Side-chain changes in a minibinder against a GntR-type helix-turn-helix protein

The target was an HTH gntR-type domain-containing protein: MSEVSVDVADPTPPFEQVRRQLAALIETGQIPHDERLPSVRQLAGDLGLATGTVARAYKELEAAGLVQTRRGGGTRAWHPVSGGAEARLRRSAAVFVAEIAALGVTPHQARAAVDDAFAALRDEPGPASAPATAQ

The starting binder had 65 residues: PSDRERLIAAYGEARREAVAAAGSAPPEEIVRRLMARFRERHPELPYSEDDLRDFLRQLILSARQ

A model of the two together, with the target as the first chain:
């Protein structure tokens, strides 16, 4: 899976690029809490980087509380709060807004549609039911 | 400026030098020279030699212009 990559056109050091991308994946919930990360060696090999580059990224993630290293158990994603749900909400909202902004939908229209969707959800959710939203 | 901001600026400088030097010599020679220059100019920055080497090698091998 190539969700992490290094772009040398960006003058950000490779270790920081790796750190930043992993932090975002953990904070948004794309890497779930307590999920095992690749070993330093595996990720370095996958990215074509020295192990020291990836090791520094993992060390900084650990210092920030976004991963934990267990004795004999490797490195795992650590979301310190139930913010995994909040992070997923923010991500879903960003995707939704990007799609509807291309259609010219205003924020007022978007909020109304979300309210309608919640109202429809309180009925029996399922593909047989039409969404409550107009359009 | 923070150490992170100083690293980014220093890497930006090294990037421009690598792009300018790409094709003038074998890649490993350019990398060696630029790393030596980086050490001389930025002895206090908390960079990793492995990380800088990765950056310069990938940049020089991918340079087209």
């Amino acid at each position: 899976m190539s969700e992490v990559s290094v772009d040398v056109a960006d003058p950000t050091p490779p270790f920081e690029q790796v750190r930043r991308q992993l932090a975002a994946l953990i904070e948004t919930g794309q890497i779930p809490h307590d999920e095992r990360l690749p070993s330093v060696r595996q990720l370095a090999g996958d990215l074509g980087l020295a192990t020291g580059t990836v090791a520094r990224a993992y060390k900084e993630l650990e210092a920030a509380g976004l991963v934990q290293t267990r004795r004999g158990g490797g490195t795992r994603a650590w979301h310190p709060v139930s913010g995994g749900a909040e992070a997923r909400l923010r991500r879903s909202a960003a995707v939704f807004v990007a799609e509807i902004a291309a259609l010219g939908v205003t924020p007022h229209q978007a909020r109304a549609a979300v309210d309608d969707a919640f109202a429809a959800l309180r009925d029996e959710p399922g593909p047989a039911s039409a969404p409550a939203t107009a359009q | 400026p923070s150490d992170r901001e100083r690293l980014i600026a220093a890497y930006g400088e090294a990037r421009r030098e690598a792009v300018a030097a790409a094709g003038s010599a074998p890649p490993e020679e350019i990398v060696r020279r630029l790393m030596a220059r980086f050490r001389e100019r930025h002895p206090e920055l908390p960079y990793s030699e492995d990380d800088l080497r990765d950056f310069l090698r990938q940049l020089i091998l991918s340079a087209r212009q």

Nothing was measured in a laboratory; every structure and outcome was a computer prediction. The site comprised a proline-rich target loop from V6 to P13, the adjoining helix bearing P14, F15 and E16, a second loop from G48 to A50, and a helix bearing G52, T53, R56 and E60. The binder faced it with helices 1 and 3 and the loop preceding helix 3. Each trial was made from, and compared with, the best design so far, called the incumbent.

1. R15→D, S48→Y and D50→Y together were strongly disfavored by the calculation. Binder R15, in helix 1, had hydrogen-bonded to the backbone of target V8 and A9, which a short aspartate side chain with no donor could hardly do. Loop residue S48 had grazed target R56, and D50 in helix 3 had rested on target A50. The variant could not be placed reliably on the target, so its new contacts were unknown, and the starting design remained the incumbent.

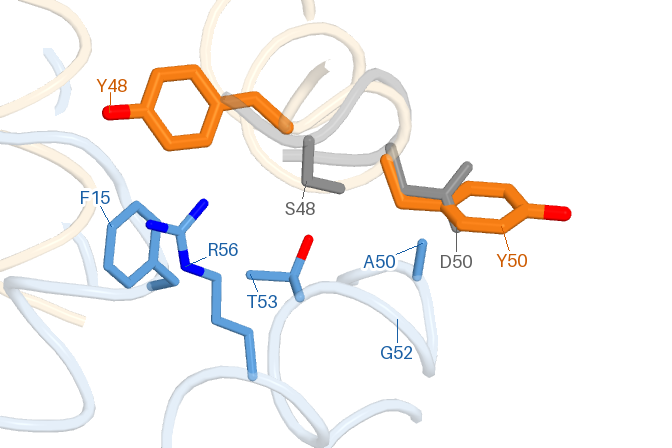
D50→Y and S48→Y are laid onto the earlier pose near target F15, A50, T53 and R56, with old side chains gray, new ones orange and target residues blue. The close-ups each come from a single predicted structure, whose polar contacts are dashed; only those that persist from model to model count as bonds in the text.

2. I8→M with L59→Y gave much lower predicted affinity. Binder I8, in helix 1, had lightly touched target P11, T12 and P13, while L59 in helix 3 had lain against target V8. The longer or bulkier replacements may have crowded this loop, though no dependable complex emerged to show it.

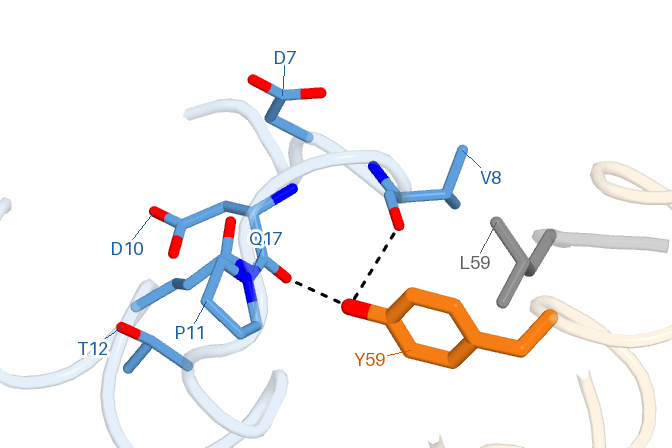
L59→Y is shown with target D7, V8, D10, P11, T12 and Q17.

3. R4→Y was computed to be unfavorable. In helix 1, the arginine had leaned on target F15 and E16 and formed salt bridges with E16 and E60, while lying near the like charge of target R56. A rigid aromatic ring may have suited this charged patch poorly, but its placement was uncertain.

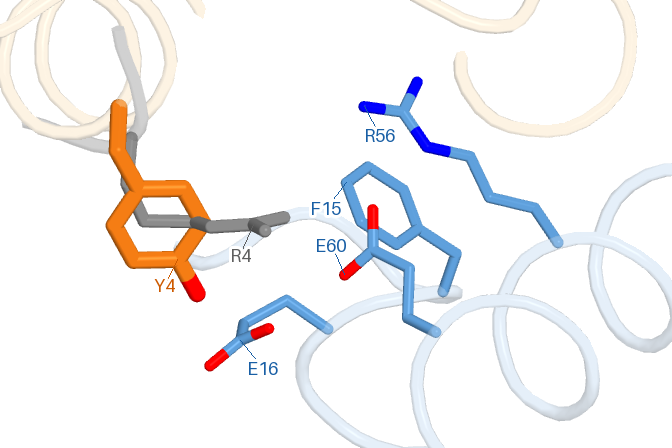
R4→Y is laid onto the earlier pose beside target F15, E16, R56 and E60.

4. The helix 3 changes D51→A, D54→V and F55→M were predicted to be severely damaging. Binder D51 had hydrogen-bonded to the backbone of target F15, and D54 to target T53 and the backbone of A50. Binder F55 had covered target V8, P11 and P14. Alanine and valine side chains cannot form hydrogen bonds, a plausible reason why no clear binding mode remained, although the lost aromatic ring could also have mattered.

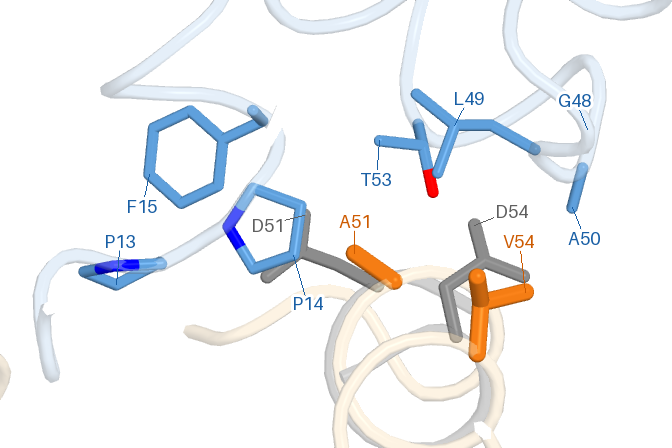
D54→V and D51→A are superimposed on the earlier pose with target P14, F15, L49, A50 and T53.

5. With G12→A and D50→N, the design was far less likely to bind, by the model. Binder G12, in helix 1, had only brushed target P11, and D50 had sat against target A50. An added methyl group may have lacked room, or the lost charge may have mattered, but these sparse contacts did not explain so large an effect.

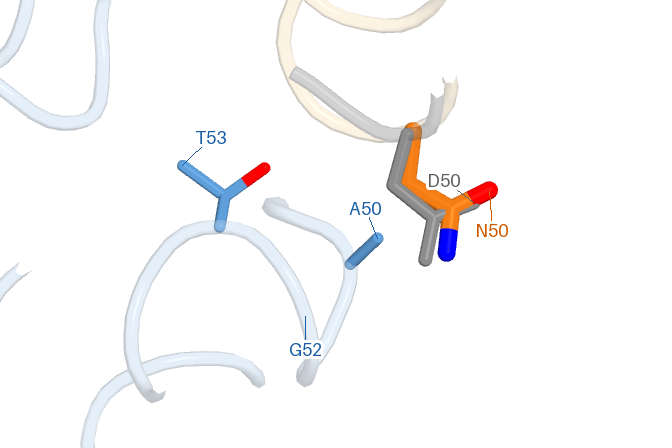
D50→N appears on the earlier pose near target A50, G52 and T53.

6. L7→A alone lowered predicted affinity sharply. This helix 1 leucine had pressed against the ring of target F15. The variant had no reliable placement, but alanine was probably too short to reach the ring, suggesting that burial of this nonpolar surface was important.

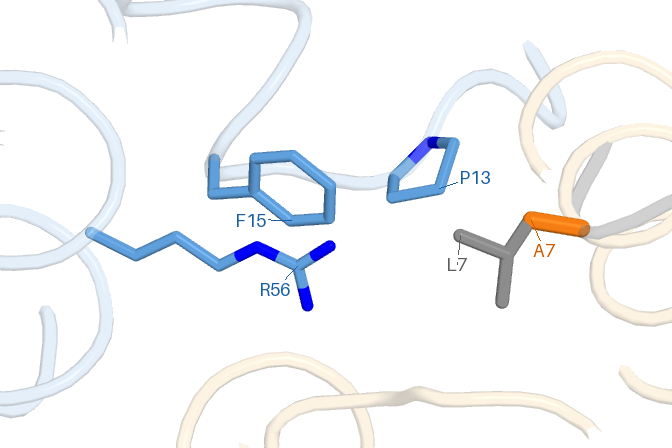
L7→A is laid onto the earlier pose beside target P13, F15 and R56.

7. Y11→I was computed to be highly unfavorable. From helix 1, the tyrosine had spanned target P11, P13 and P14. Aromatic faces stack well on proline rings, and branched isoleucine, although hydrophobic, presumably could not supply the same flat surface. Its own contacts were unresolved.

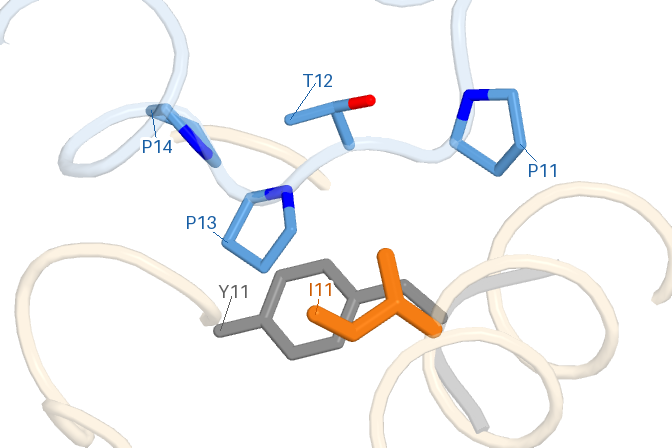
Y11→I appears on the earlier pose with target P11, T12, P13 and P14.

8. R4→K, F55→M and L59→F were heavily disfavored by the calculation. The changes kept a positive charge for target E16 and E60 and nonpolar side chains for the surface around target V8, yet gave no trustworthy complex. Shape or reach therefore seemed to matter, beyond chemical class, at one or more of these positions.

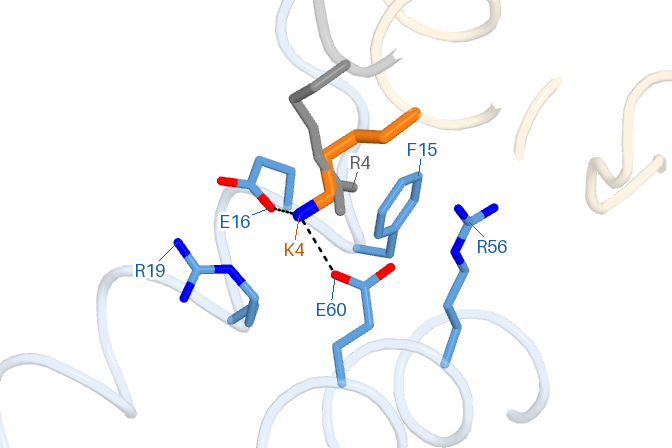
R4→K is shown among target F15, E16, R19, R56 and E60.

9. Combining I8→V, Y11→E and D54→N made binding much less likely, by the model. Glutamate put a charge in place of the ring that had covered the target prolines, and trial 7 suggested that losing this ring could suffice. Shortening binder I8 or altering the hydrogen bonds from D54 to target A50 and T53 may have added to the cost, but the new contacts could not be assigned.

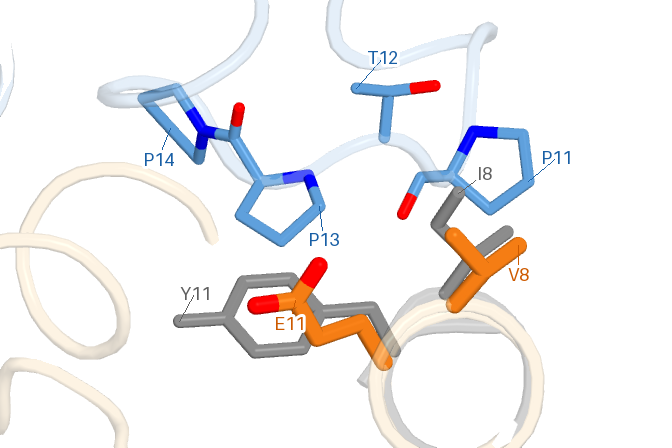
Y11→E and I8→V are superimposed on the earlier pose along target P11 to P14.

10. G12→L with R15→N was predicted to be very damaging. Leucine added bulk where glycine had approached target P11, and asparagine probably lacked the reach of arginine toward the backbone of target V8 and A9. Either could have accounted for the result, and the model offered no firm geometry to distinguish them.

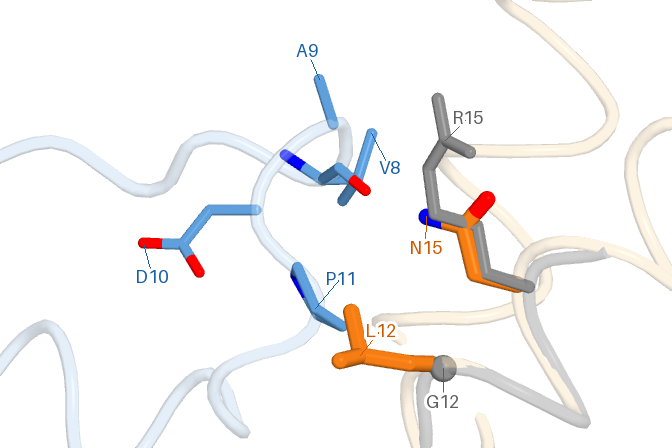
R15→N and G12→L are laid onto the earlier pose along target V8 to P11.

11. After R4→A, R15→N and P46→D, predicted affinity was far lower. Both arginines were lost, one from target E16 and E60 and the other from target V8 and A9. Binder P46 had hydrogen-bonded to target R56 through its backbone, which aspartate could also do, though perhaps from a looser loop. No single change could be blamed, and the starting design was still the incumbent.

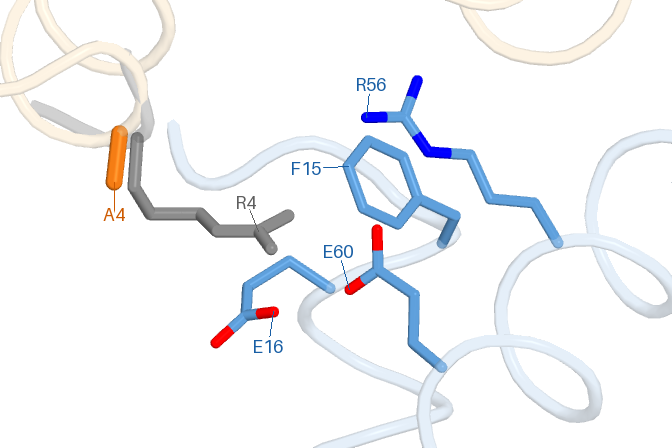
R4→A appears on the earlier pose with target F15, E16, R56 and E60.

12. L59→T was favored by the calculation, and the variant became the incumbent. Leucine had lain against target V8, whereas threonine only skimmed it. A smaller, more polar residue may have suited this part of helix 3, in keeping with the aromatic replacements in trials 2 and 8, but the contacts alone did not explain the gain.

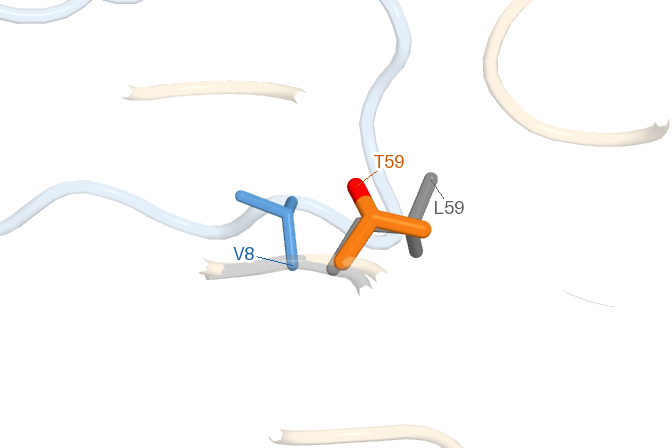
L59→T is shown beside target V8.

13. R4→Y, D50→R and Q58→Y were computed to be strongly unfavorable and were not kept. Besides repeating the change from trial 3, this variant reversed a charge beside target A50 and removed the helix 3 glutamine that had hydrogen-bonded to the backbone of target G48. The complex was poorly defined, and the effects could not be separated.

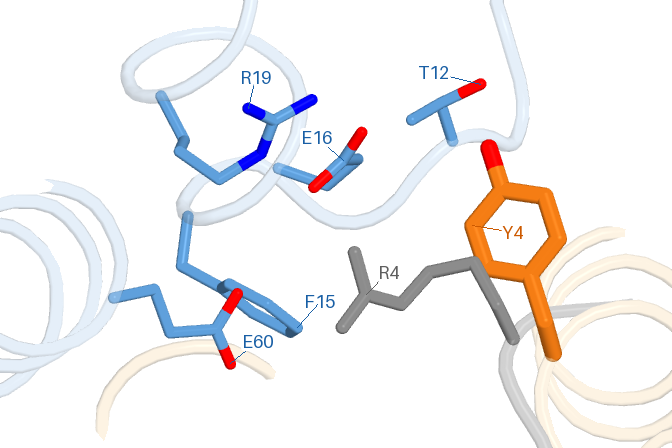
R4→Y is laid onto the earlier pose among target T12, F15, E16, R19 and E60.

14. R4→E with Y47→W was predicted to be advantageous, and both joined T59 in the incumbent. Binder E4 gave up the arginine's salt bridges and sat near the like charge of target E16. In the binder's loop, W47 touched target R56 as lightly as tyrosine had. Binder L7 gained a contact with target P13, hinting at a small shift in fit, but the contacts did not clearly explain the result and neither change was tested alone. The salt bridges were evidently dispensable in this setting.

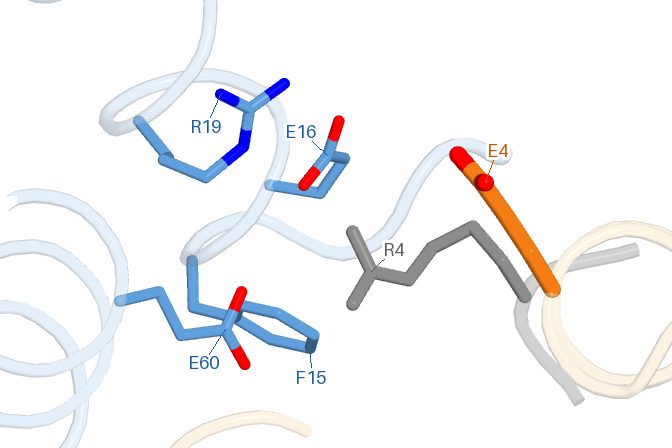
R4→E is shown with target F15, E16, R19 and E60.

15. I8→S made the design far less likely to bind, by the model, so the incumbent stood. Isoleucine had by now settled against target P11, whereas serine only grazed P11, T12 and P13. Binder R15 also lost its packing against target A9, suggesting that in this background the smaller residue loosened the hold on the loop.

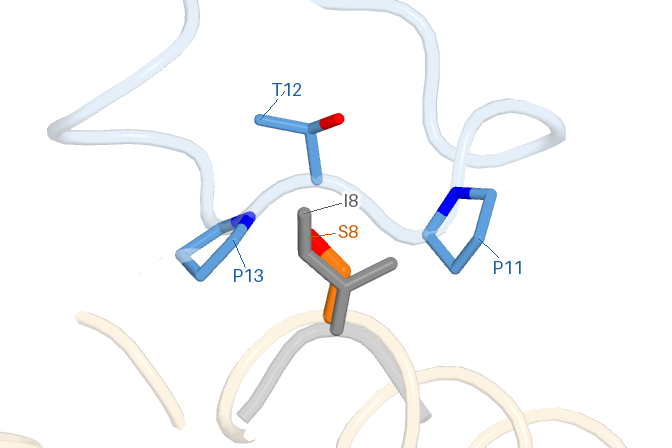
I8→S is shown beside target P11, T12 and P13.

16. E4→R, I8→S and Q58→L together gave higher predicted affinity, and all were kept. The restored arginine regained its contact with target F15 and its salt bridges to E16 and E60. At binder position 58, a hydrogen bond to target G48 gave way to nonpolar contact with target V8, and binder D50 gained hydrogen bonds to target G52 and T53. Binder S8 touched the loop as lightly as in trial 15, so its companions probably offset or removed its cost.

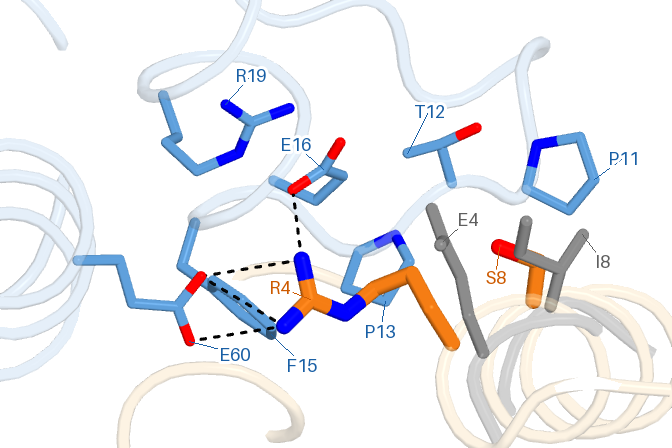
E4→R and I8→S are shown with target P11 to P13, F15, E16, R19 and E60.

The design from trial 16 was the best overall, with much higher predicted affinity than the start. It carried I8→S, Y47→W, Q58→L and L59→T: PSDRERLSAAYGEARREAVAAAGSAPPEEIVRRLMARFRERHPELPWSEDDLRDFLRLTILSARQ

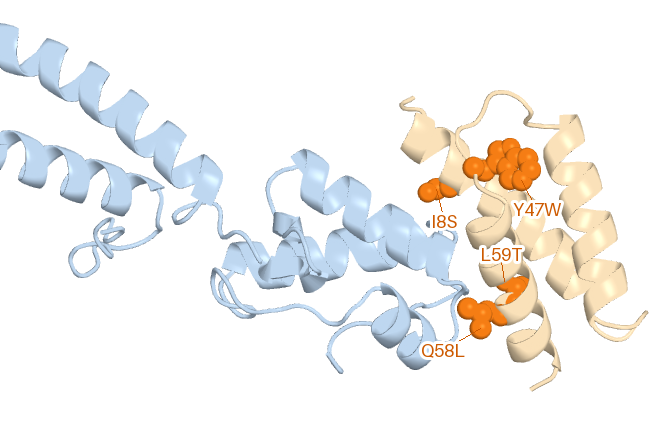
The final complex is shown with the target pale blue, the binder pale orange and the side chains that differ from the start as orange spheres.

Against this target, the predictions favored a binder that covered the exposed nonpolar residues and hydrogen-bonded to the backbone around them. The clearest preferences, each tested alone, were for a large aliphatic residue at binder position 7 against target F15 and an aromatic ring at position 11 against the target prolines. The final interface also used the long donor R15 at the backbone of target V8, the ring of F55 over target V8, P11 and P14, and the short acceptors D50, D51 and D54 around target F15, A50, G52 and T53. These binder positions were changed only in groups, so their individual importance was less certain.

At binder position 4, arginine complemented target E16 and E60, although glutamate was accommodated alongside W47. Near target V8, the best design paired a nonpolar leucine at position 58 with a small threonine at 59. The calculations argued against shortening L7, removing the ring of Y11 or placing tyrosine at position 4 and, more tentatively, against enlarging G12, replacing R15 or the helix 3 interface aspartates, or putting an aromatic residue at 59. Serine at position 8 was predicted to be very damaging alone and was tolerated only in the company of R4 and L58.